# Shaping a minibinder for a muconolactone isomerase domain

A surface that mixes hydrocarbon with charge asks a binder to exclude water in some places while supplying polar partners in others. This site, on a muconolactone isomerase domain-containing protein from Burkholderiaceae, posed that problem. Its helical part presented nonpolar Leu55, Pro56, Ala59 and Leu67 along with Arg60 and Tyr66, while its strands contributed Trp74, Ser76, Val83 and Phe85.

Target sequence: MKRLLPDLTTASVLVASAGVSMAHTAQMPTTPTTKILAIGTFPPGTDMQLVQHFLPSEARETAQLYLEGKIDQWYSLQDRAGVAFILNVTDVSQAHEMLEALPLGKAHLMTFSLLPIGPLKPLSKLLNSPSPQQ

The starting design, a 72-residue minibinder, met this surface with its second helix, its third helix and the following loop.

Starting sequence: MLTEEEREKIRELVAFTEKNINDERAVLRKASEILSIDVLEELIRRAIELNGGYDFSSTTPDILEAAKEMLQ

A model of the two together, with the target as the first chain:
């Protein structure tokens, strides 16, 4: 086993410090939040037989959100068990509650990371300024 | 065991799906509108097994095959 935990611990502390410094100096124009990217994954040690028990109800309730227009697009993750949803819901708290109400969320089997997203910032700049002078 | 009423609904879904094989949203809407929760979840369970696991990217052909299996 090649796990180098001491190095990871030291690197984590340094990354946190650097992150604070970079956030203070970064000033980017924002675009509106128009979607939320939701990544659903299973923590290590999750009982996958129990997950399998919930899959039919999970899929049915997810399909209901899709038909209601709450889920715009849905994908399987290709490098691990999990899902990626593009949500039409734009409030992070509402999106979290919606996903936690699904069977795998209620059972505390799937964990969701929620990223608010919107129009690409560089594209927004291109549309608002003369492009040929670049 | 499916009742005869449930079997008639699944036959209706099979006919609809064959006519709408390229319209996943219409097929999903039809299934959720005409099937009870229990029958719909069994259909989904079978479609997932045909697709090889958790991957919910079920396709209309998998739904159609699962529905036909339930009628056998």
């Amino acid at each position: 086993m090649k796990r180098l935990l001491p190095d990871l611990t030291t690197a984590s502390v340094l990354v946190a410090s650097a992150g604070v410094s970079m956030a203070h100096t970064a000033q980017m124009p924002t675009t509106p939040t128009t979607k939320i990217l939701a990544i659903g994954t299973f923590p290590p040690g999750t009982d996958m037989q129990l997950v399998q028990h919930f899959l039919p109800s999970e899929a049915r309730e997810t399909a209901q959100l899709y038909l209601e227009g709450k889920i715009d697009q849905w994908y399987s993750l290709q490098d691990r068990a999990g899902v990626a949803f593009i949500l039409n819901v734009t409030d992070v708290s509402q999106a979290h509650e919606m996903l936690e109400a699904l069977p795998l969320g209620k059972a505390h089997l799937m964990t969701f990371s929620l990223l608010p997203i919107g129009p690409l910032k560089p594209l927004s700049k291109l549309l608002n300024s003369p492009s040929p002078q670049q | 065991m499916l009742t005869e009423e449930e079997r008639e609904k699944i036959r209706e879904l099979v006919a609809f799906t064959e006519k709408n094989i390229n319209d996943e949203r219409a097929v999903l809407r039809k299934a959720s509108e005409i099937l009870s929760i229990d029958v719909l979840e069994e259909l989904i369970r079978r479609a997932i097994e045909l697709n090889g696991g958790y991957d919910f990217s079920s396709t209309t052909p998998d739904i159609l095959e699962a529905a036909k299996e339930m009628l056998q």

All structures and binding outcomes here were predicted by computation, not measured.

## Candidate 1: R29P and F56V

The replacements removed binder Arg29, which lay against target Leu67, and binder Phe56, which rested on target Ala59. The candidate ranked worse than the start, and no reliable bound arrangement emerged. Proline may have disturbed helix 2, or valine may have left a gap beneath the loop.

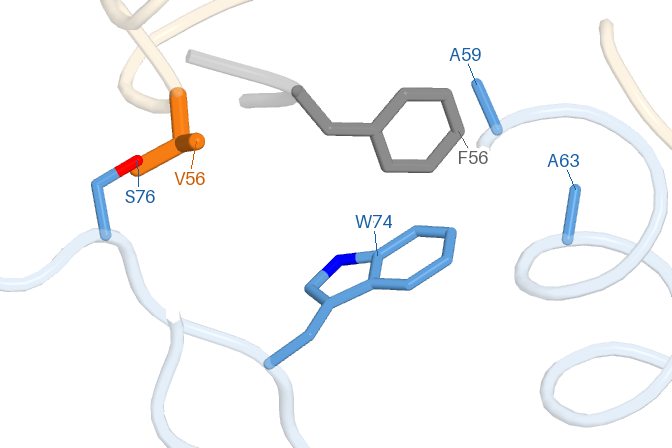
F56V superimposed on the earlier complex near target Ala59, Ala63, Trp74 and Ser76, with the old side chain gray, the new one orange and target residues blue. The close-ups each come from a single predicted structure, whose polar contacts are dashed; the description keeps to bonds found in a majority of the models.

## Candidate 2: S58F

Ser58, a binder loop residue with no persistent target contact, became phenylalanine. This candidate ranked far better and became the running best.

The new ring only grazed target Ala59, while binder Glu24 gained a hydrogen bond to target Tyr66. The gain belonged to this lone replacement, although so light a contact hardly explained its size. The bulky ring may have settled the loop or adjusted how the binder sat.

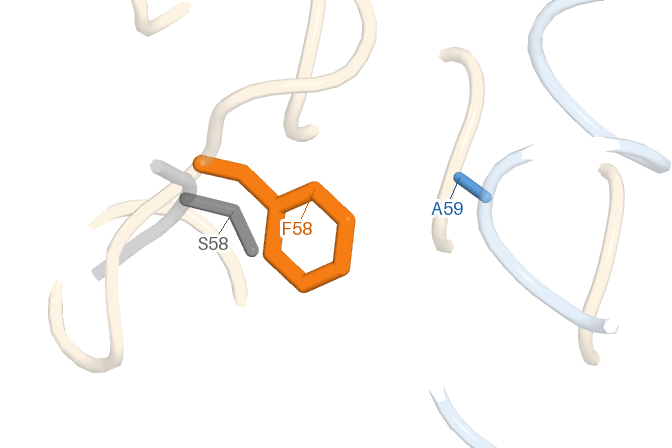
S58F beside target Ala59.

## Candidate 3: L28Y and E41D

Binder Leu28, nestled against target Tyr66, Leu67 and Trp74, became tyrosine. Binder Glu41, which touched target Pro56 and Ser57 and formed a salt bridge with Arg60, became aspartate. The pair ranked far worse than the running best.

Tyr28 kept the same neighbors, whereas Asp41 retained the salt bridge but lost Pro56 and Ser57. Crowding by the ring or the shorter reach of aspartate could have been responsible.

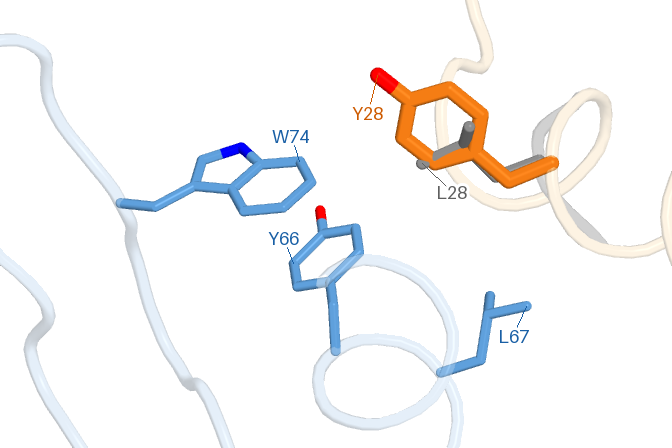
L28Y among target Tyr66, Leu67 and Trp74.

## Candidate 4: L28I and I37E

Isoleucine replaced binder Leu28 at the same patch, and glutamate replaced binder Ile37, which leaned on target Arg60. The result ranked far worse.

Ile28 kept leucine's partners, Glu37 added a salt bridge to Arg60, and binder Glu24 gained a hydrogen bond to target Trp74. These contacts did not explain the decline. Isoleucine branches closer to the backbone than leucine, and may have fitted less comfortably.

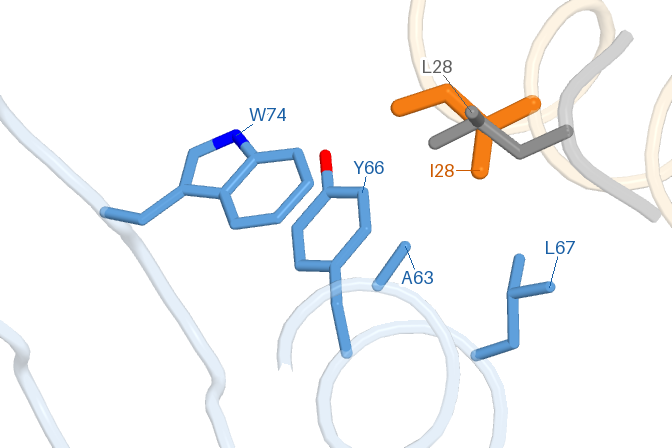
L28I with target Ala63, Tyr66, Leu67 and Trp74.

## Candidate 5: L28V and D55N

Binder Leu28 was shortened to valine, and binder Asp55, a hydrogen-bond partner of target Ser76, became asparagine. Against the running best, the candidate ranked far worse.

Asn55 preserved the hydrogen bond, but Val28 reached only target Leu67. Losing the aromatic surfaces of Tyr66 and Trp74 seemed the likelier cost, though the loop had also lost a charge.

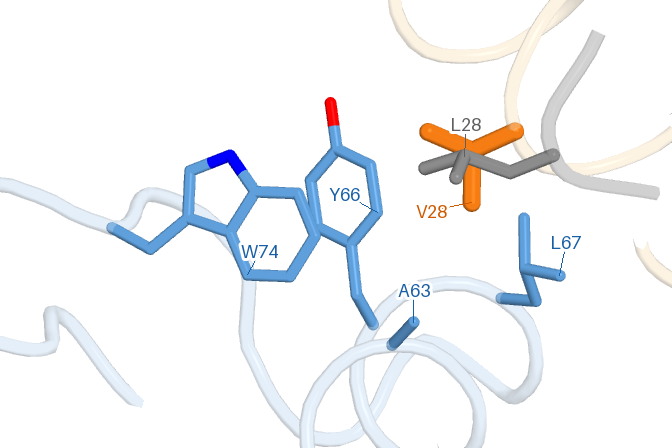
L28V with target Ala63, Tyr66, Leu67 and Trp74.

## Candidate 6: R45A and D55R

Alanine took the place of binder Arg45, which lay on target Pro56, and arginine that of binder Asp55, the partner of target Ser76. The ranking was essentially unchanged, and neither replacement was kept.

Ala45 still met Pro56, while Arg55 gave up the hydrogen bond and brushed target Leu55. Unless opposing effects canceled, neither original side chain was essential.

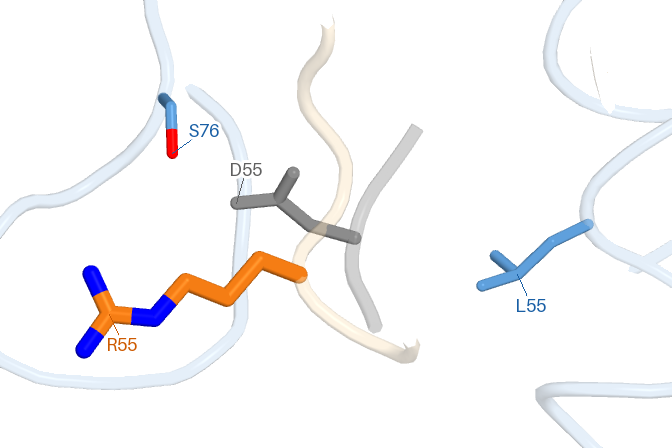
D55R near target Leu55 and Ser76.

## Candidate 7: R25Q and I44D

Binder Arg25, which lay along target Tyr66 and hydrogen-bonded to its backbone, became glutamine. Binder Ile44, seated on target Ala59 and Arg60, became aspartate. This combination ranked far worse and could not be placed on the target with confidence.

Burying a carboxylate means stripping away its water, a plausible penalty at position 44. The shorter glutamine may also have missed the backbone bond.

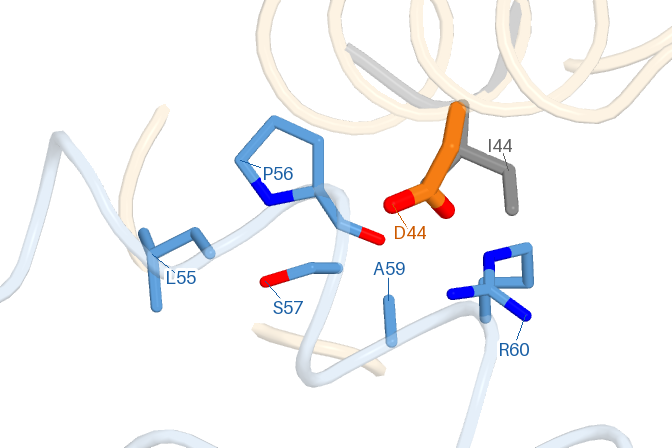
I44D overlaid on the earlier complex, with target Leu55, Pro56, Ser57, Ala59 and Arg60.

## Candidate 8: E41D and Y54N

Aspartate again replaced binder Glu41, which spanned target Pro56, Ser57 and Arg60. Asparagine replaced binder Tyr54, which skimmed target Gln52 and Leu55. The candidate ranked worse.

Asp41 held only Arg60, salt bridge included, and Asn54 found no lasting partner. Preserving a charge evidently did not preserve the packing around it, although either replacement could have lowered the rank.

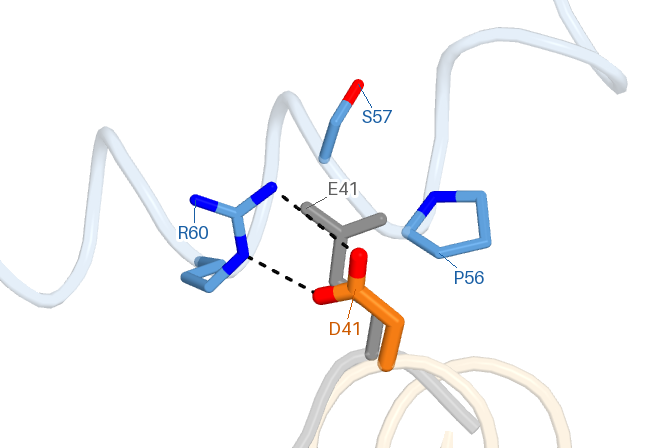
E41D beside target Pro56, Ser57 and Arg60.

## Candidate 9: E41D and D55P

The same shortening of binder Glu41 came with proline in place of binder Asp55, which had bonded to target Ser76. Together they ranked far worse.

Asp41 was again confined to target Arg60. Pro55 traded the hydrogen bond for contact with target Leu55, which binder Ile48 no longer touched, and binder Tyr54 reached target Ala81. Proline's constrained backbone may have rearranged the loop, compounding the lost packing at position 41.

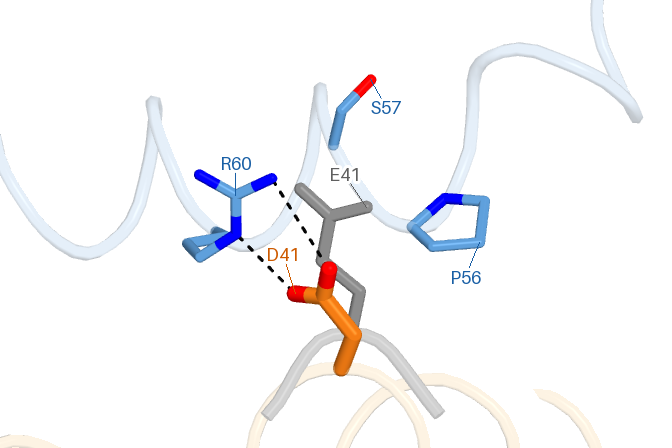
E41D and target residues Pro56, Ser57 and Arg60.

## Candidate 10: E24S and E41Y

Serine replaced binder Glu24, hydrogen-bonded to target Tyr66, and tyrosine replaced binder Glu41, paired with target Arg60. The candidate ranked far worse, yielding no dependable model of the complex.

Neutral tyrosine could not reproduce the salt bridge, and serine was probably too short to reach Tyr66.

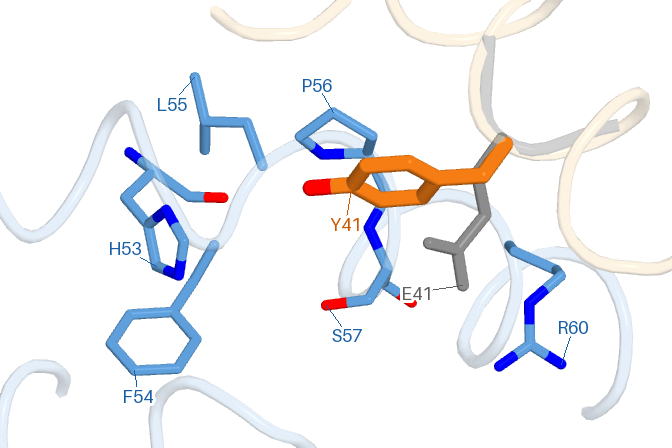
E41Y superimposed on the earlier complex, with target His53 through Ser57 and Arg60.

## Candidate 11: E41D and F56P

Here aspartate at binder position 41, opposite target Arg60, accompanied proline at position 56. In the running best, binder Phe56 touched target Leu55, Glu58, Ala59, Val83 and Phe85. A far worse ranking followed.

Pro56 kept those neighbors except Phe85, and Asp41 retained only Arg60. Binder Glu24 gained packing and a hydrogen bond with target Trp74, apparently too little to offset the smaller side chains.

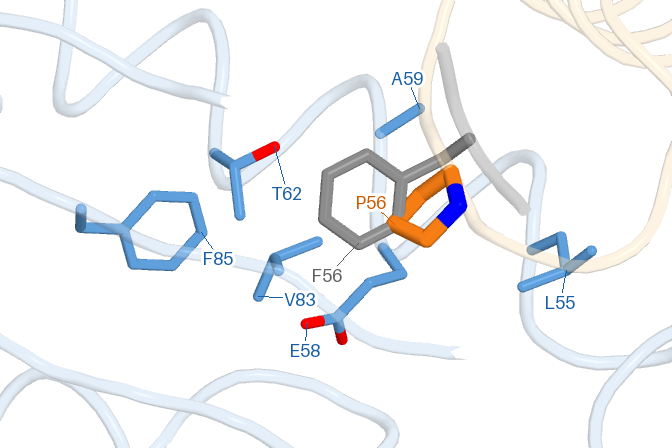
F56P among target Leu55, Glu58, Ala59, Thr62, Val83 and Phe85.

## Candidate 12: R29E and I37M

Binder Arg29, resting on target Leu67, became glutamate, and binder Ile37, against target Arg60, became methionine. This pairing ranked worse.

Met37 stayed on Arg60, but Glu29 scarcely reached Leu67. Binder Arg25 picked up contact with Leu67 and a hydrogen bond to its backbone, while binder Glu24 lost its bond to target Tyr66. The charge reversal may have unsettled the fit of helix 2.

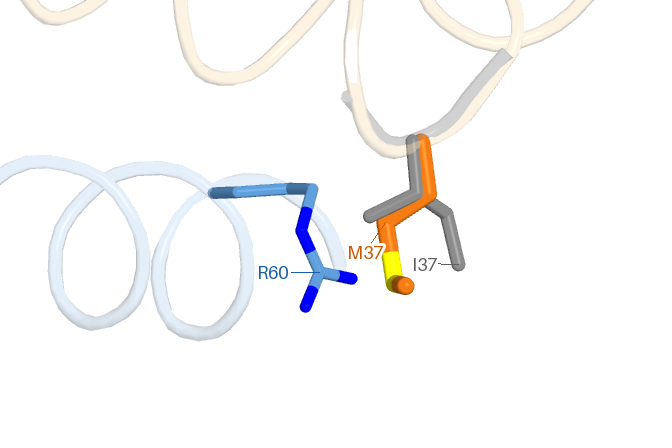
I37M beside target Arg60.

## Candidate 13: I37S and E41V

Binder Ile37 and Glu41, both in contact with target Arg60, became serine and valine respectively. The candidate ranked far worse, and its placement on the target was uncertain.

Arginine offers both a hydrocarbon stem and a charged tip. These replacements probably reduced the cover around Arg60 while removing its countercharge.

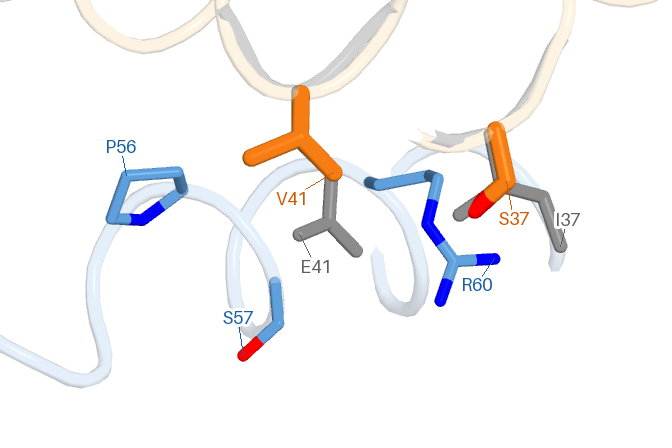
E41V and I37S overlaid on the earlier complex, with target Pro56, Ser57 and Arg60.

## Candidate 14: I44F and Y54D

Phenylalanine replaced binder Ile44 over target Ala59 and Arg60, and aspartate replaced binder Tyr54, loosely touching target Gln52 and Leu55. The candidate ranked better, so both replacements joined S58F in the running best.

Phe44 had the same partners as isoleucine, and Asp54 showed no consistent contact in this comparison. A broad ring may have covered the small alanine and the arginine stem more fully, but its share of the gain was not isolated.

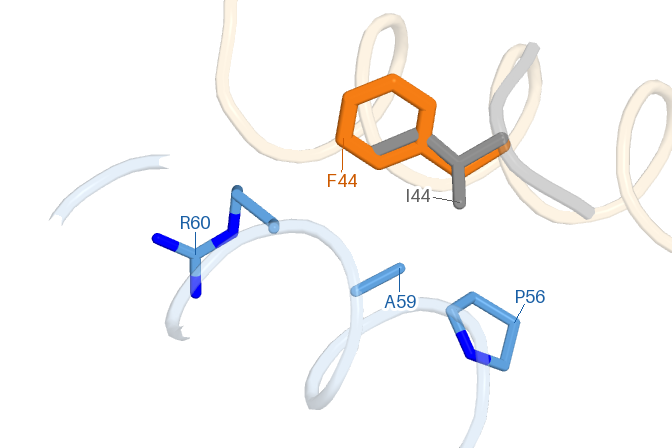
I44F with target Pro56, Ala59 and Arg60.

## Candidate 15: E24R and F44I

Binder Glu24, now only brushing target Tyr66 and Trp74, became arginine, while binder Phe44, on target Ala59 and Arg60, reverted to isoleucine. It ranked worse than the new running best.

Ile44 kept the ring's partners, and Arg24 lay against Trp74. Binder Leu28 exchanged Trp74 for target Ala63, and binder Ser57 gained a hydrogen bond to target Ser76. The result fitted a preference for a ring at position 44, though Arg24 may also have displaced Leu28.

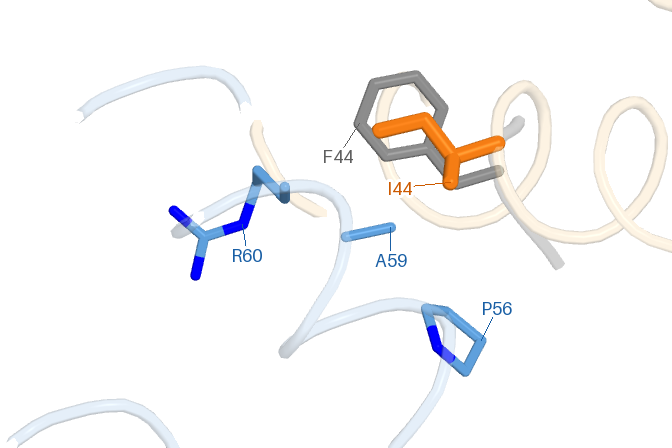
F44I with target Pro56, Ala59 and Arg60.

## Candidate 16: I37K and D55L

Lysine replaced binder Ile37 beside target Arg60. Leucine replaced binder Asp55, which by now lacked a stable target partner. Ranking better, this candidate became the running best with both replacements.

The binder's new Leu55 settled against target Leu55 and Val83. Lys37 still touched Arg60, bringing like charges close together. Added nonpolar contact in the loop plausibly outweighed any repulsion, though neither replacement was tried alone.

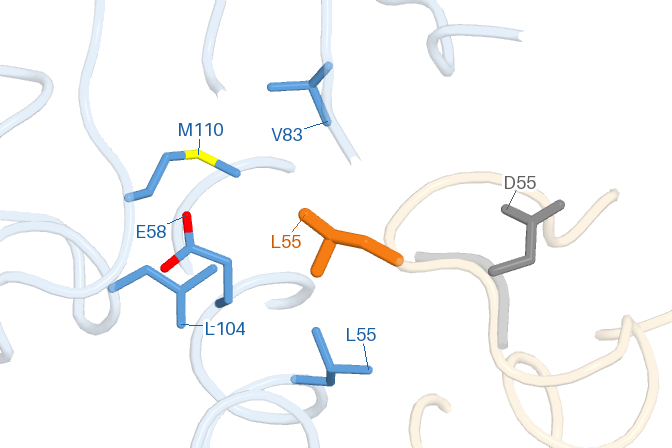
D55L, with the old binder superimposed on the new complex, near target Leu55, Glu58, Val83, Leu104 and Met110.

## Candidate 17: K37R and F44Y

Binder Lys37, next to target Arg60, became arginine, and binder Phe44, now covering target Ala59, Arg60 and Ala63, became tyrosine. The candidate ranked about level with the running best, which was retained.

Arg37 preserved both the packing and the nearby like charge, while Tyr44 kept Ala59 and Arg60 but not Ala63. These conservative exchanges seemed to be tolerated together.

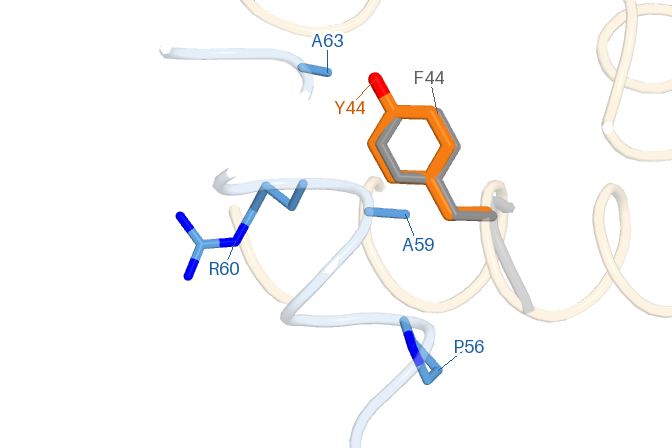
F44Y near target Pro56, Ala59, Arg60 and Ala63.

## Candidate 18: V14I and D54E

Binder Val14, in helix 1 and without a regular target contact, became isoleucine. Binder Asp54, which in the running best hydrogen-bonded to target Ser76, became glutamate. The rank hardly moved, and neither was carried forward.

Neither new side chain engaged the target steadily, but binder Glu24 gained contact with target Trp74, and binder Leu55 with target Ala81. The Ser76 bond again appeared dispensable.

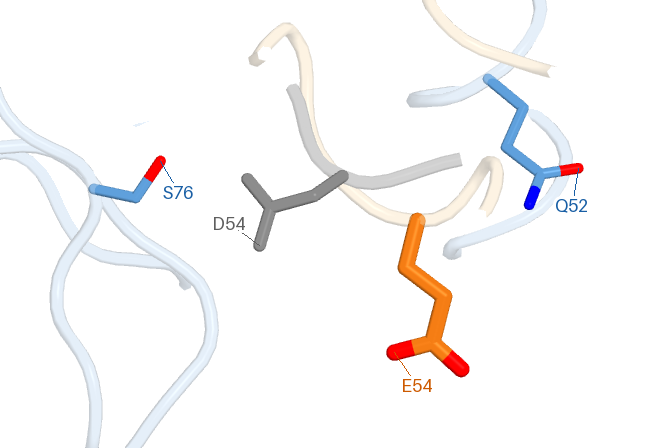
D54E near target Gln52 and Ser76.

## The resulting design and the preferences of the site

Candidate 16 was the best overall. It carried I37K, I44F, Y54D, D55L and S58F, ranked far better than the start, and had a confidently predicted interface.

Final sequence: MLTEEEREKIRELVAFTEKNINDERAVLRKASEILSKDVLEELFRRAIELNGGDLFSFTTPDILEAAKEMLQ

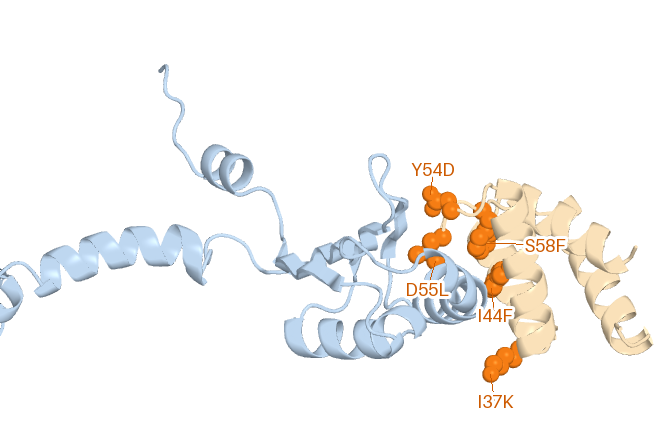
The whole final complex, with the target pale blue, the binder pale orange and side chains that differ from the start as orange spheres.

On binder helix 2, the predictions favored Leu28 against target Tyr66, Leu67 and Trp74, flanked by Arg25 bonding to the Tyr66 backbone and Arg29 lying on Leu67. On helix 3, they favored Glu41, long enough to pair with target Arg60 while touching Pro56 and Ser57, and an aromatic ring at position 44 over target Ala59 and Arg60. Binder Leu40 and Ile48 added nonpolar contact but were never varied.

In the binder loop, the predictions favored hydrophobic side chains: Leu55 and Phe56 around target Val83, and Phe58 on target Ala59. Only Phe58 had its benefit isolated, so the other preferences remained inferences from paired replacements. Binder positions 45 and 54 appeared more permissive, and position 37 accepted a long, positively charged side chain.

The predictions argued against tyrosine or β-branched residues at binder position 28, shortening or neutralizing Glu41, a carboxylate at 29 or 44, and proline at 29, 55 or 56. Across the series, they seemed to favor well-fitted nonpolar surface around a retained salt bridge, while extra polar contacts did not ensure a better rank.